Mutational analysis of a nanobody against a ketosteroid isomerase-like protein

The target, a ketosteroid isomerase-like protein from Alphaproteobacteria: MTGKELAEAVFGRVDAMKPEAFAELLTEDGSFTFGNFPAAVGREAAAQAVSDFFAGIDGISHDIQDVWESGDTVIVKLGVTYDRKDGQSITLPCANIWTCRDGKIADYRIYMDVNPVFA

The starting nanobody, numbered sequentially along the chain: QVQLVESGGGLVQSGDSLRLSCTASGRNINLNRMGWYRQAPGKRRELVADILRSGTGFYADSVKGRFTISRDNTKDTVYLQMNSLKPEDTAVYYCNAFSQSRREDYWGKGTQVTVSS

The predicted pose of the binder on its target:
């Protein structure tokens, strides 16, 4: 399984707005960190964090632009389209950095400026 | 309009095998991901397995090693081979498919799988 296939699985589940299915791709103790927010640790906390974010939007779509792998690290360059509650859509640059263990993600980090989604 | 039609459910004994299939029909579809969810009485619907267009499958921990997912992209069909079935596998199994180009998530009506002890 390649990093690109893992990214396709991750974002396929997120784009379908399935937070529990997304969290199944983390290790049981996996951490999920969005920008400057404190890490959500464990699958349940990660699913809740993603579900809470989904409540603020009407839809999401990830465009995987590039994927790099180095050892257990996967780096994904993305364009992310958000359907805002006000009826507008906006596409923003985003990067994810993952540390993997046993084919799952142990440390999931999102790097982006999300402020325009809620402005 | 995309429709998903499941088949292959039934009543079997513990240790038996079943093979589910689900065919997607519609115009100009490109299904990036197909898969199976299940829901037992009184429980939440849970992911069983899904499969990318590349043929790479992902499995819930509870079924890994016993279930195998595959797809035939020329027929837009996904299969779930369920071996070593247990009573806890009893559920309605729902076919699911996702089109990224349409940003649409499709669900079948479900097929009952019952595993008696």
């Amino acid at each position: 399984m390649t990093g690109k296939e893992l990214a396709e699985a991750v974002f396929g589940r997120v784009d379908a707005m399935k937070p529990e299915a997304f969290a199944e791709l983390l290790t049981e103790d996996g951490s999920f960190t969005f920008g400057n927010f404190p890490a959500a640790v464990g699958r349940e906390a990660a699913a809740q964090a993603v579900s809470d974010f989904f409540a603020g939007i009407d839809g999401i779509s990830h465009d995987i632009q590039d994927v790099w792998e180095s050892g257990d690290t996967v780096i994904v360059k993305l364009g992310v389209t958000y359907d805002r509650k006000d009826g507008q859509s906006i596409t923003l640059p985003c990067a994810n950095i993952w540390t993997c263990r046993d084919g799952k993600i142990a440390d999931y980090r999102i790097y982006m400026d999300v402020n325009p989604v809620f402005a | 309009q995309v429709q998903l039609v499941e088949s292959g459910g039934g009543l079997v004994q513990s240790g038996d095998s079943l093979r589910l299939s689900c065919t997607a029909s519609g115009r100009n579809i490109n299904l990036n991901r197909m898969g199976w969810y299940r829901q037992a009485p009184g429980k939440r619907r849970e992911l069983v397995a899904d499969i990318l267009r590349s043929g790479t499958g992902f499995y819930a921990d509870s079924v890994k090693g016993r279930f195998t997912i595959s797809r035939d992209n020329t027929k837009d069909t996904v299969y779930l081979q369920m071996n070593s079935l247990k009573p806890e596998d009893t559920a309605v199994y729902y076919c699911n498919a996702f089109s990224q180009s349409r940003r649409e998530d499709y669900w079948g009506k479900g097929t009952q799988v019952t595993v008696s002890s």

All structures and outcomes below were predicted computationally, and no binding was measured.

Step 1. Glu104Ala, in the nanobody's CDR3, was predicted to bind far worse than the starting design, which remained the baseline. Neither side chain touched the target consistently, and nanobody Thr56 even gained contact with target Met1, so the contacts did not explain the result.

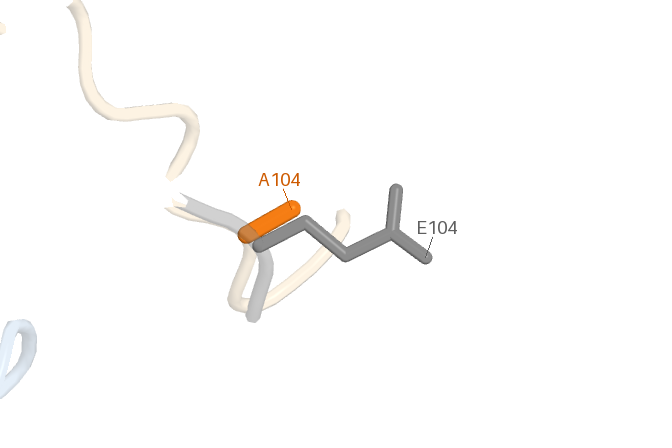
Glu104Ala, with no target residue near enough to draw; close-ups show old side chains in gray, new ones in orange and target residues in blue. Only one of the repeated predictions is pictured each time, with dashes for its possible hydrogen bonds; the text goes by what most predictions agree on, which may be fewer bonds.

Step 2. Leu31Phe in CDR1, with Gln100Lys and Glu104Ala in CDR3, ranked better, and all three entered the baseline. Lys100 kept the glutamine's hydrogen bond to the backbone of target His62 and added a salt bridge to Asp15. Positions 31 and 104 made no lasting contact before or after. No single mutation could be credited, and Glu104Ala, so costly alone, was evidently tolerated in this company.

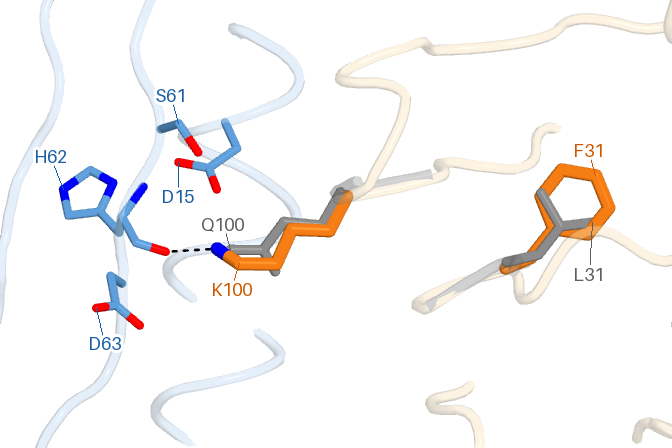
Gln100Lys and Leu31Phe, with target Asp15, Ser61, His62 and Asp63.

Step 3. The calculation favored Arg33Leu in CDR1, and it was carried forward. The arginine had placed a positive charge near target Lys18, whereas leucine packed against Gly12, where the lack of a side chain leaves the helix surface open. Relief of repulsion and the new packing probably both helped. Elsewhere, nanobody Thr56 reached target Met1 and Lys100 bonded to Ser61, while Leu52 left Ala9.

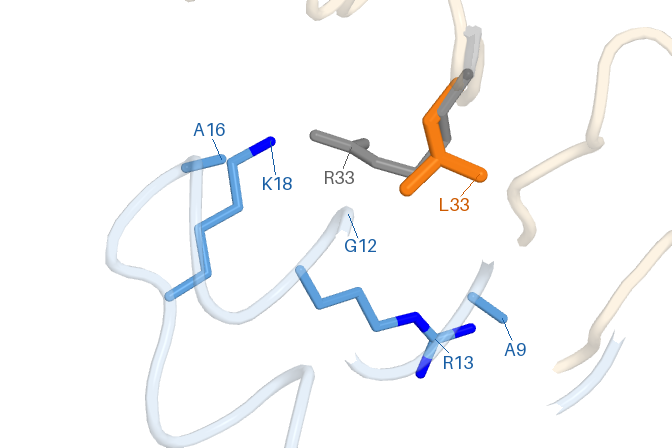
Arg33Leu, with target Ala9, Gly12, Arg13, Ala16 and Lys18.

Step 4. Leu52Tyr and Phe58Leu in CDR2, with Lys100Asn, ranked far worse. Tyrosine lay against target Glu8 and Gly12 instead of Glu5 and Glu8. Leu58 retained target Met1 and Ala9 but not Leu6 and Leu25, and Asn100 gave up the lysine's polar bonds. Nanobody Leu33 and Leu47 also lost their packing, suggesting a wider disturbance.

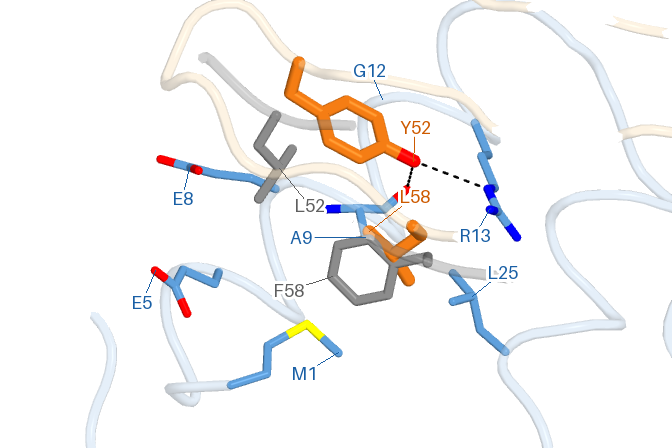
Phe58Leu and Leu52Tyr, with target residues including Met1, Glu8 and Leu25.

Step 5. Ala104Arg left the ranking about the same and was not adopted. Like alanine, arginine found no steady partner on the target, so the added charge apparently had little to act on.

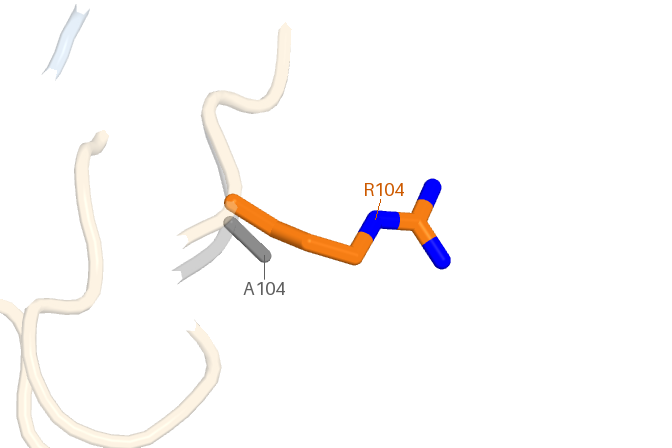
Ala104Arg, with no target residue within drawing range.

Step 6. Combining Leu33Gln, Leu52Asn and the CDR3 mutation Asp105Tyr gave a design predicted to bind far worse. It could not be placed reliably on the target, so its contacts were unknown. In the baseline, the leucines had packed on target Gly12, Glu5 and Glu8, and Asp105 had formed a salt bridge with Lys18, which neutral tyrosine cannot make.

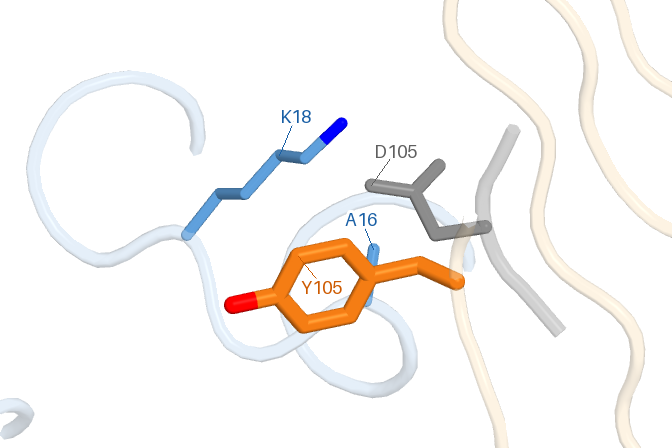
Asp105Tyr, with target Ala16 and Lys18.

Step 7. Asn96Trp, Phe98Asn and Lys100Thr, all in CDR3, were strongly disfavored by the calculation. Tryptophan traded a hydrogen bond to target Lys18 for packing on Ala16. Phe98 had covered target Asp15 and Ala16, but the smaller, polar asparagine only grazed the helix, and Thr100 lost the lysine's bonds. The new bulk at 96 apparently could not offset these losses.

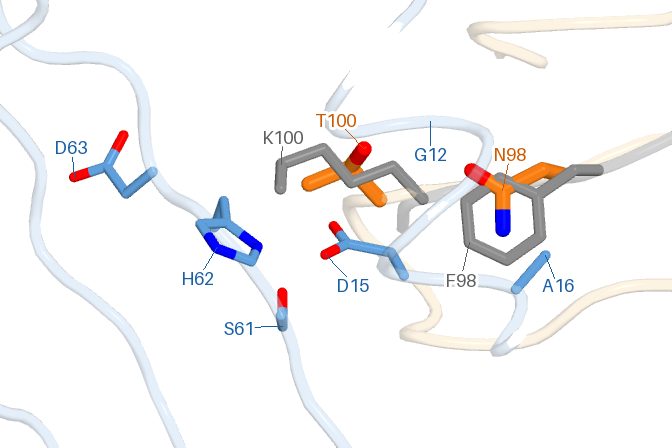
Lys100Thr and Phe98Asn, with target residues including Asp15, Ala16 and His62.

Step 8. Leu52Val and Ser54Asp in CDR2, together with Asn96Leu, ranked far worse and yielded no dependable model of the complex. Ser54 had hydrogen-bonded to target Glu5, which an aspartate would probably repel. Valine shortened the side chain that had lain against Glu5 and Glu8, and leucine could not reproduce the asparagine's bond to Lys18.

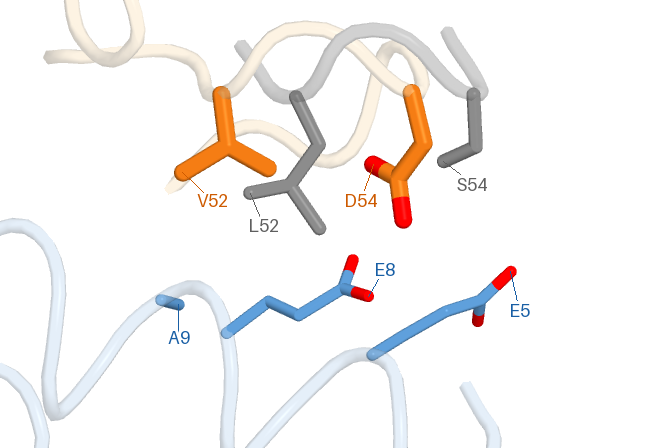
Leu52Val and Ser54Asp, with target Glu5, Glu8 and Ala9.

Step 9. With Leu52Asp, Phe98Lys and the CDR3 mutation Arg103His, the nanobody was predicted to bind far worse, and its position was uncertain. Plausible causes included an acid beside target Glu5 and Glu8, a charge replacing the ring over Ala16, and removal of the arginine that had paired with Asp83.

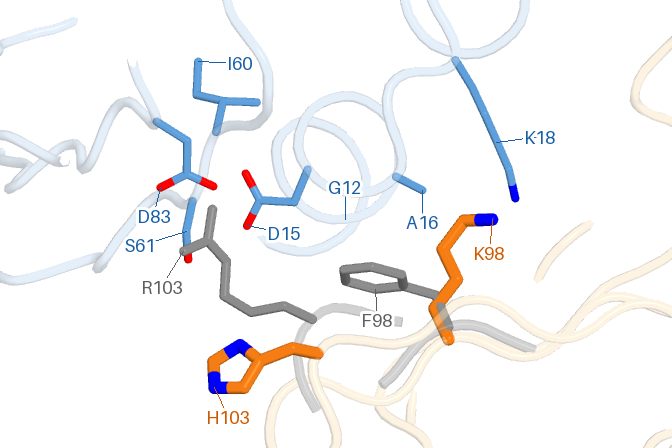
Phe98Lys and Arg103His laid onto the baseline's pose, with target residues including Asp15, Ala16 and Asp83.

Step 10. Phe58His alone ranked far worse. Like leucine in step 4, histidine kept target Met1 and Ala9 but lost Leu6 and Leu25, and framework Leu47 again lost target Ala21. This hydrophobic patch seemed to need both the reach and the nonpolar surface of phenylalanine.

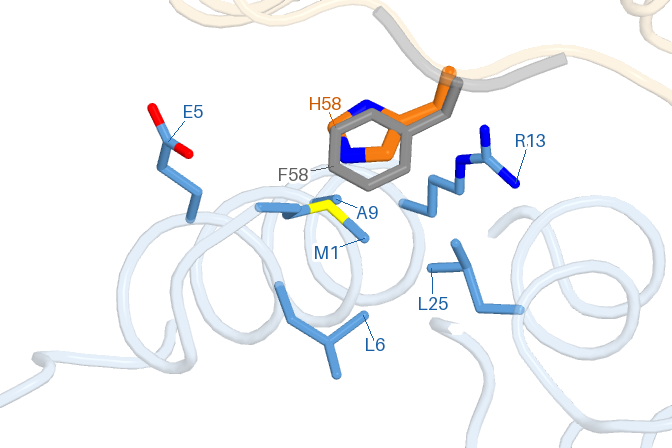
Phe58His, with target residues including Met1, Leu6, Ala9 and Leu25.

Step 11. The calculation heavily disfavored Asp50Ser in CDR2. The salt bridge to target Arg13 became a hydrogen bond from a neutral hydroxyl, and renewed packing of nanobody Leu52 on target Ala9 did not compensate. This suggested that the negative charge itself mattered.

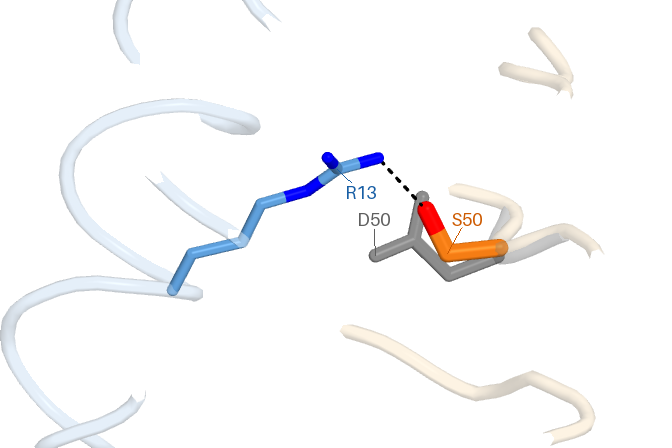
Asp50Ser, with target Arg13.

Step 12. Lys100Ser ranked about level with the baseline, which was retained. Serine lost the salt bridge to target Asp15 and the hydrogen bonds to Ser61 and His62, with nothing steady in their place. Those bonds therefore seemed dispensable, perhaps because a flexible lysine gains little by leaving water. This cast doubt on their role in step 2 and pointed to the other mutations in steps 4 and 7.

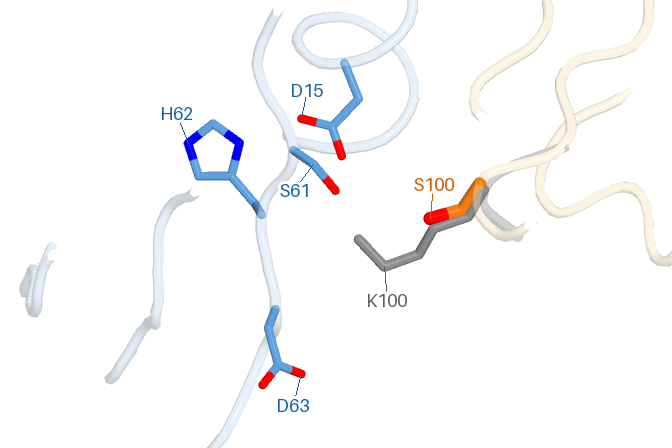
Lys100Ser, with target Asp15, Ser61, His62 and Asp63.

Step 13. Leu33Gln, Lys100Ala and Arg103Val together were predicted to bind far worse. Glutamine still packed on target Gly12 and added a hydrogen bond to the Arg13 backbone, but Ala100 and Val103 made no lasting contact. Given step 12, the lost salt bridge to target Asp83 or the added polarity at 33 seemed the likelier cause.

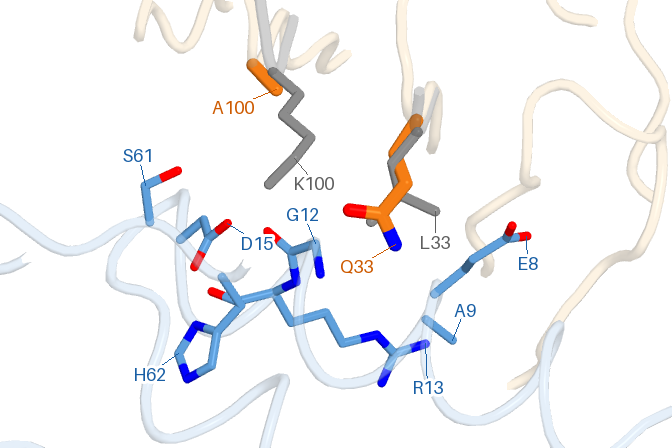
Leu33Gln and Lys100Ala, with target residues including Gly12, Arg13 and Asp15.

Step 14. Asp50Trp, Phe58Glu and Lys100Ser ranked far worse, and no trustworthy arrangement of the complex emerged. The first removed the acid paired with target Arg13, and the second put a charge where phenylalanine had met Leu6 and Leu25. Steps 10 and 11 suggested that either could suffice.

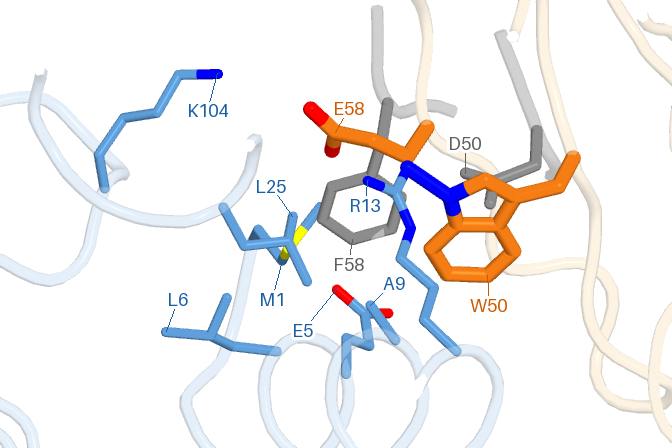
Phe58Glu and Asp50Trp, with target residues including Leu6, Arg13 and Leu25.

Step 15. Leu52Phe, Phe58His and Phe98Leu were disfavored by a wide margin, leaving the binding mode unresolved. Phe58His had already been costly alone, so little could be inferred about a ring against target Glu5 and Glu8, or a smaller hydrophobe over Asp15 and Ala16.

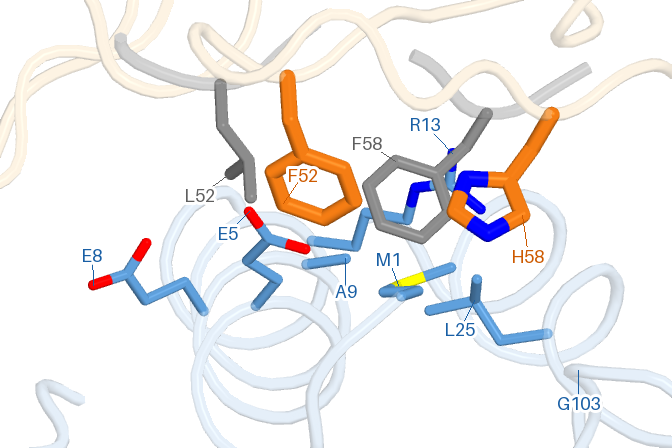
Phe58His and Leu52Phe, with target residues including Glu5, Glu8 and Leu25.

Step 16. Ser54Tyr was predicted to bind worse. The hydrogen bond to target Glu5 disappeared, tyrosine found no stable replacement, and nanobody Thr56 lost target Met1. A hydroxyl on so long and rigid a side chain was probably unable to occupy the serine's place.

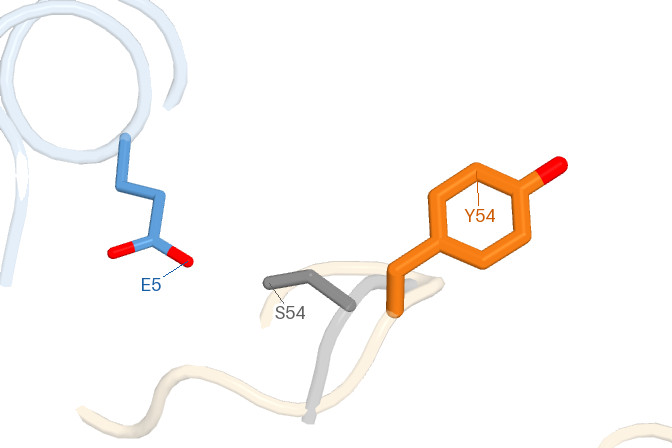
Ser54Tyr, with target Glu5.

Step 17. Leu52Ile, Ser54Asn and Asp105Glu made no appreciable difference to the ranking and were not kept. Isoleucine preserved packing on target Glu5 and Glu8 and added Ala9, asparagine still bonded to Glu5, and glutamate maintained the salt bridge to Lys18. Retaining each position's chemistry probably explained the tolerance. Nanobody Thr56 again lost target Met1, so that contact appeared unimportant.

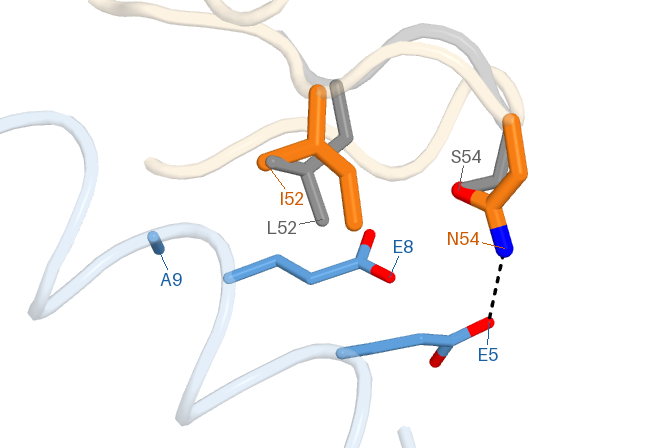
Leu52Ile and Ser54Asn, with target Glu5, Glu8 and Ala9.

Step 18. Leu33Ile and Arg103Phe, with Tyr59Phe in CDR2, ranked worse. Isoleucine scarcely reached target Gly12, Phe59 lost the tyrosine's faint contact with Lys104, and Phe103 exchanged the Asp83 salt bridge for packing on Gly59. Weaker packing at 33 and the missing charge pair were both plausible causes, but neither was isolated.

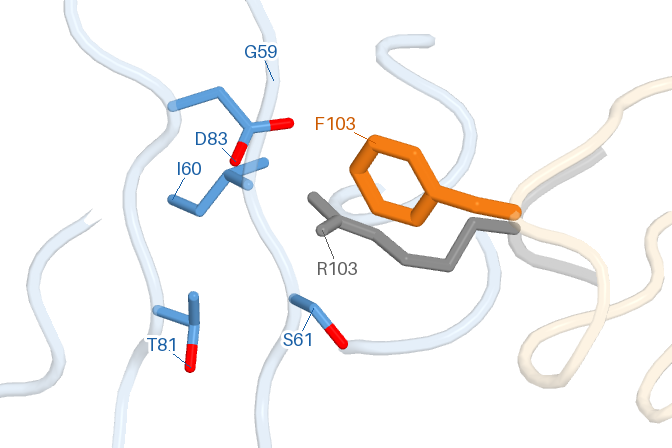
Arg103Phe, with target Gly59, Ile60, Ser61, Thr81 and Asp83.

The best design was that of step 3, carrying Leu31Phe, Arg33Leu, Gln100Lys and Glu104Ala. It ranked far better than the start, and its interface was predicted with confidence.

Its sequence: QVQLVESGGGLVQSGDSLRLSCTASGRNINFNLMGWYRQAPGKRRELVADILRSGTGFYADSVKGRFTISRDNTKDTVYLQMNSLKPEDTAVYYCNAFSKSRRADYWGKGTQVTVSS

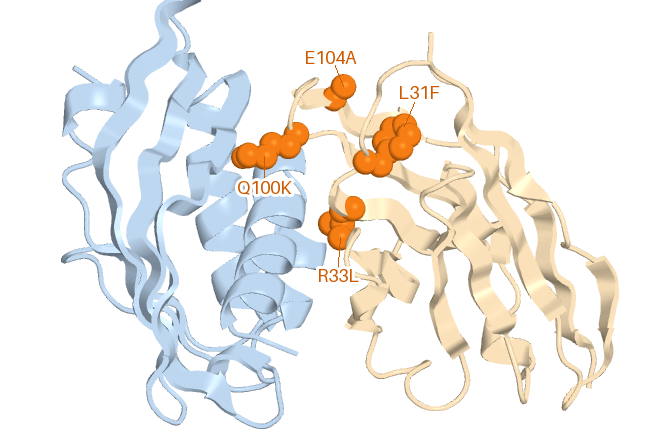
The final complex, with the target in pale blue, the nanobody in pale orange and the mutated side chains as orange spheres.

The predictions favored a binder that combined nonpolar packing with matched charges along the target's N-terminal helices. Single mutations gave the clearest support to Phe58 on the target's Met1, Leu6, Ala9 and Leu25 patch, an acid at 50 facing Arg13, and leucine rather than arginine at 33 over Gly12. They also supported a compact hydrogen-bond donor at 54 beside Glu5. Combined mutations suggested, less firmly, keeping leucine or isoleucine at 52, Phe98 over target Ala16, Arg103 opposite Asp83, and Asn96 with an acid at 105 around Lys18. Position 100 tolerated serine despite the lysine's apparent bonds. The changes to avoid were a positive charge near target Lys18, a smaller or polar residue at 58, loss of the acid at 50, bulk at 54 and, more tentatively, acids facing Glu5 and Glu8.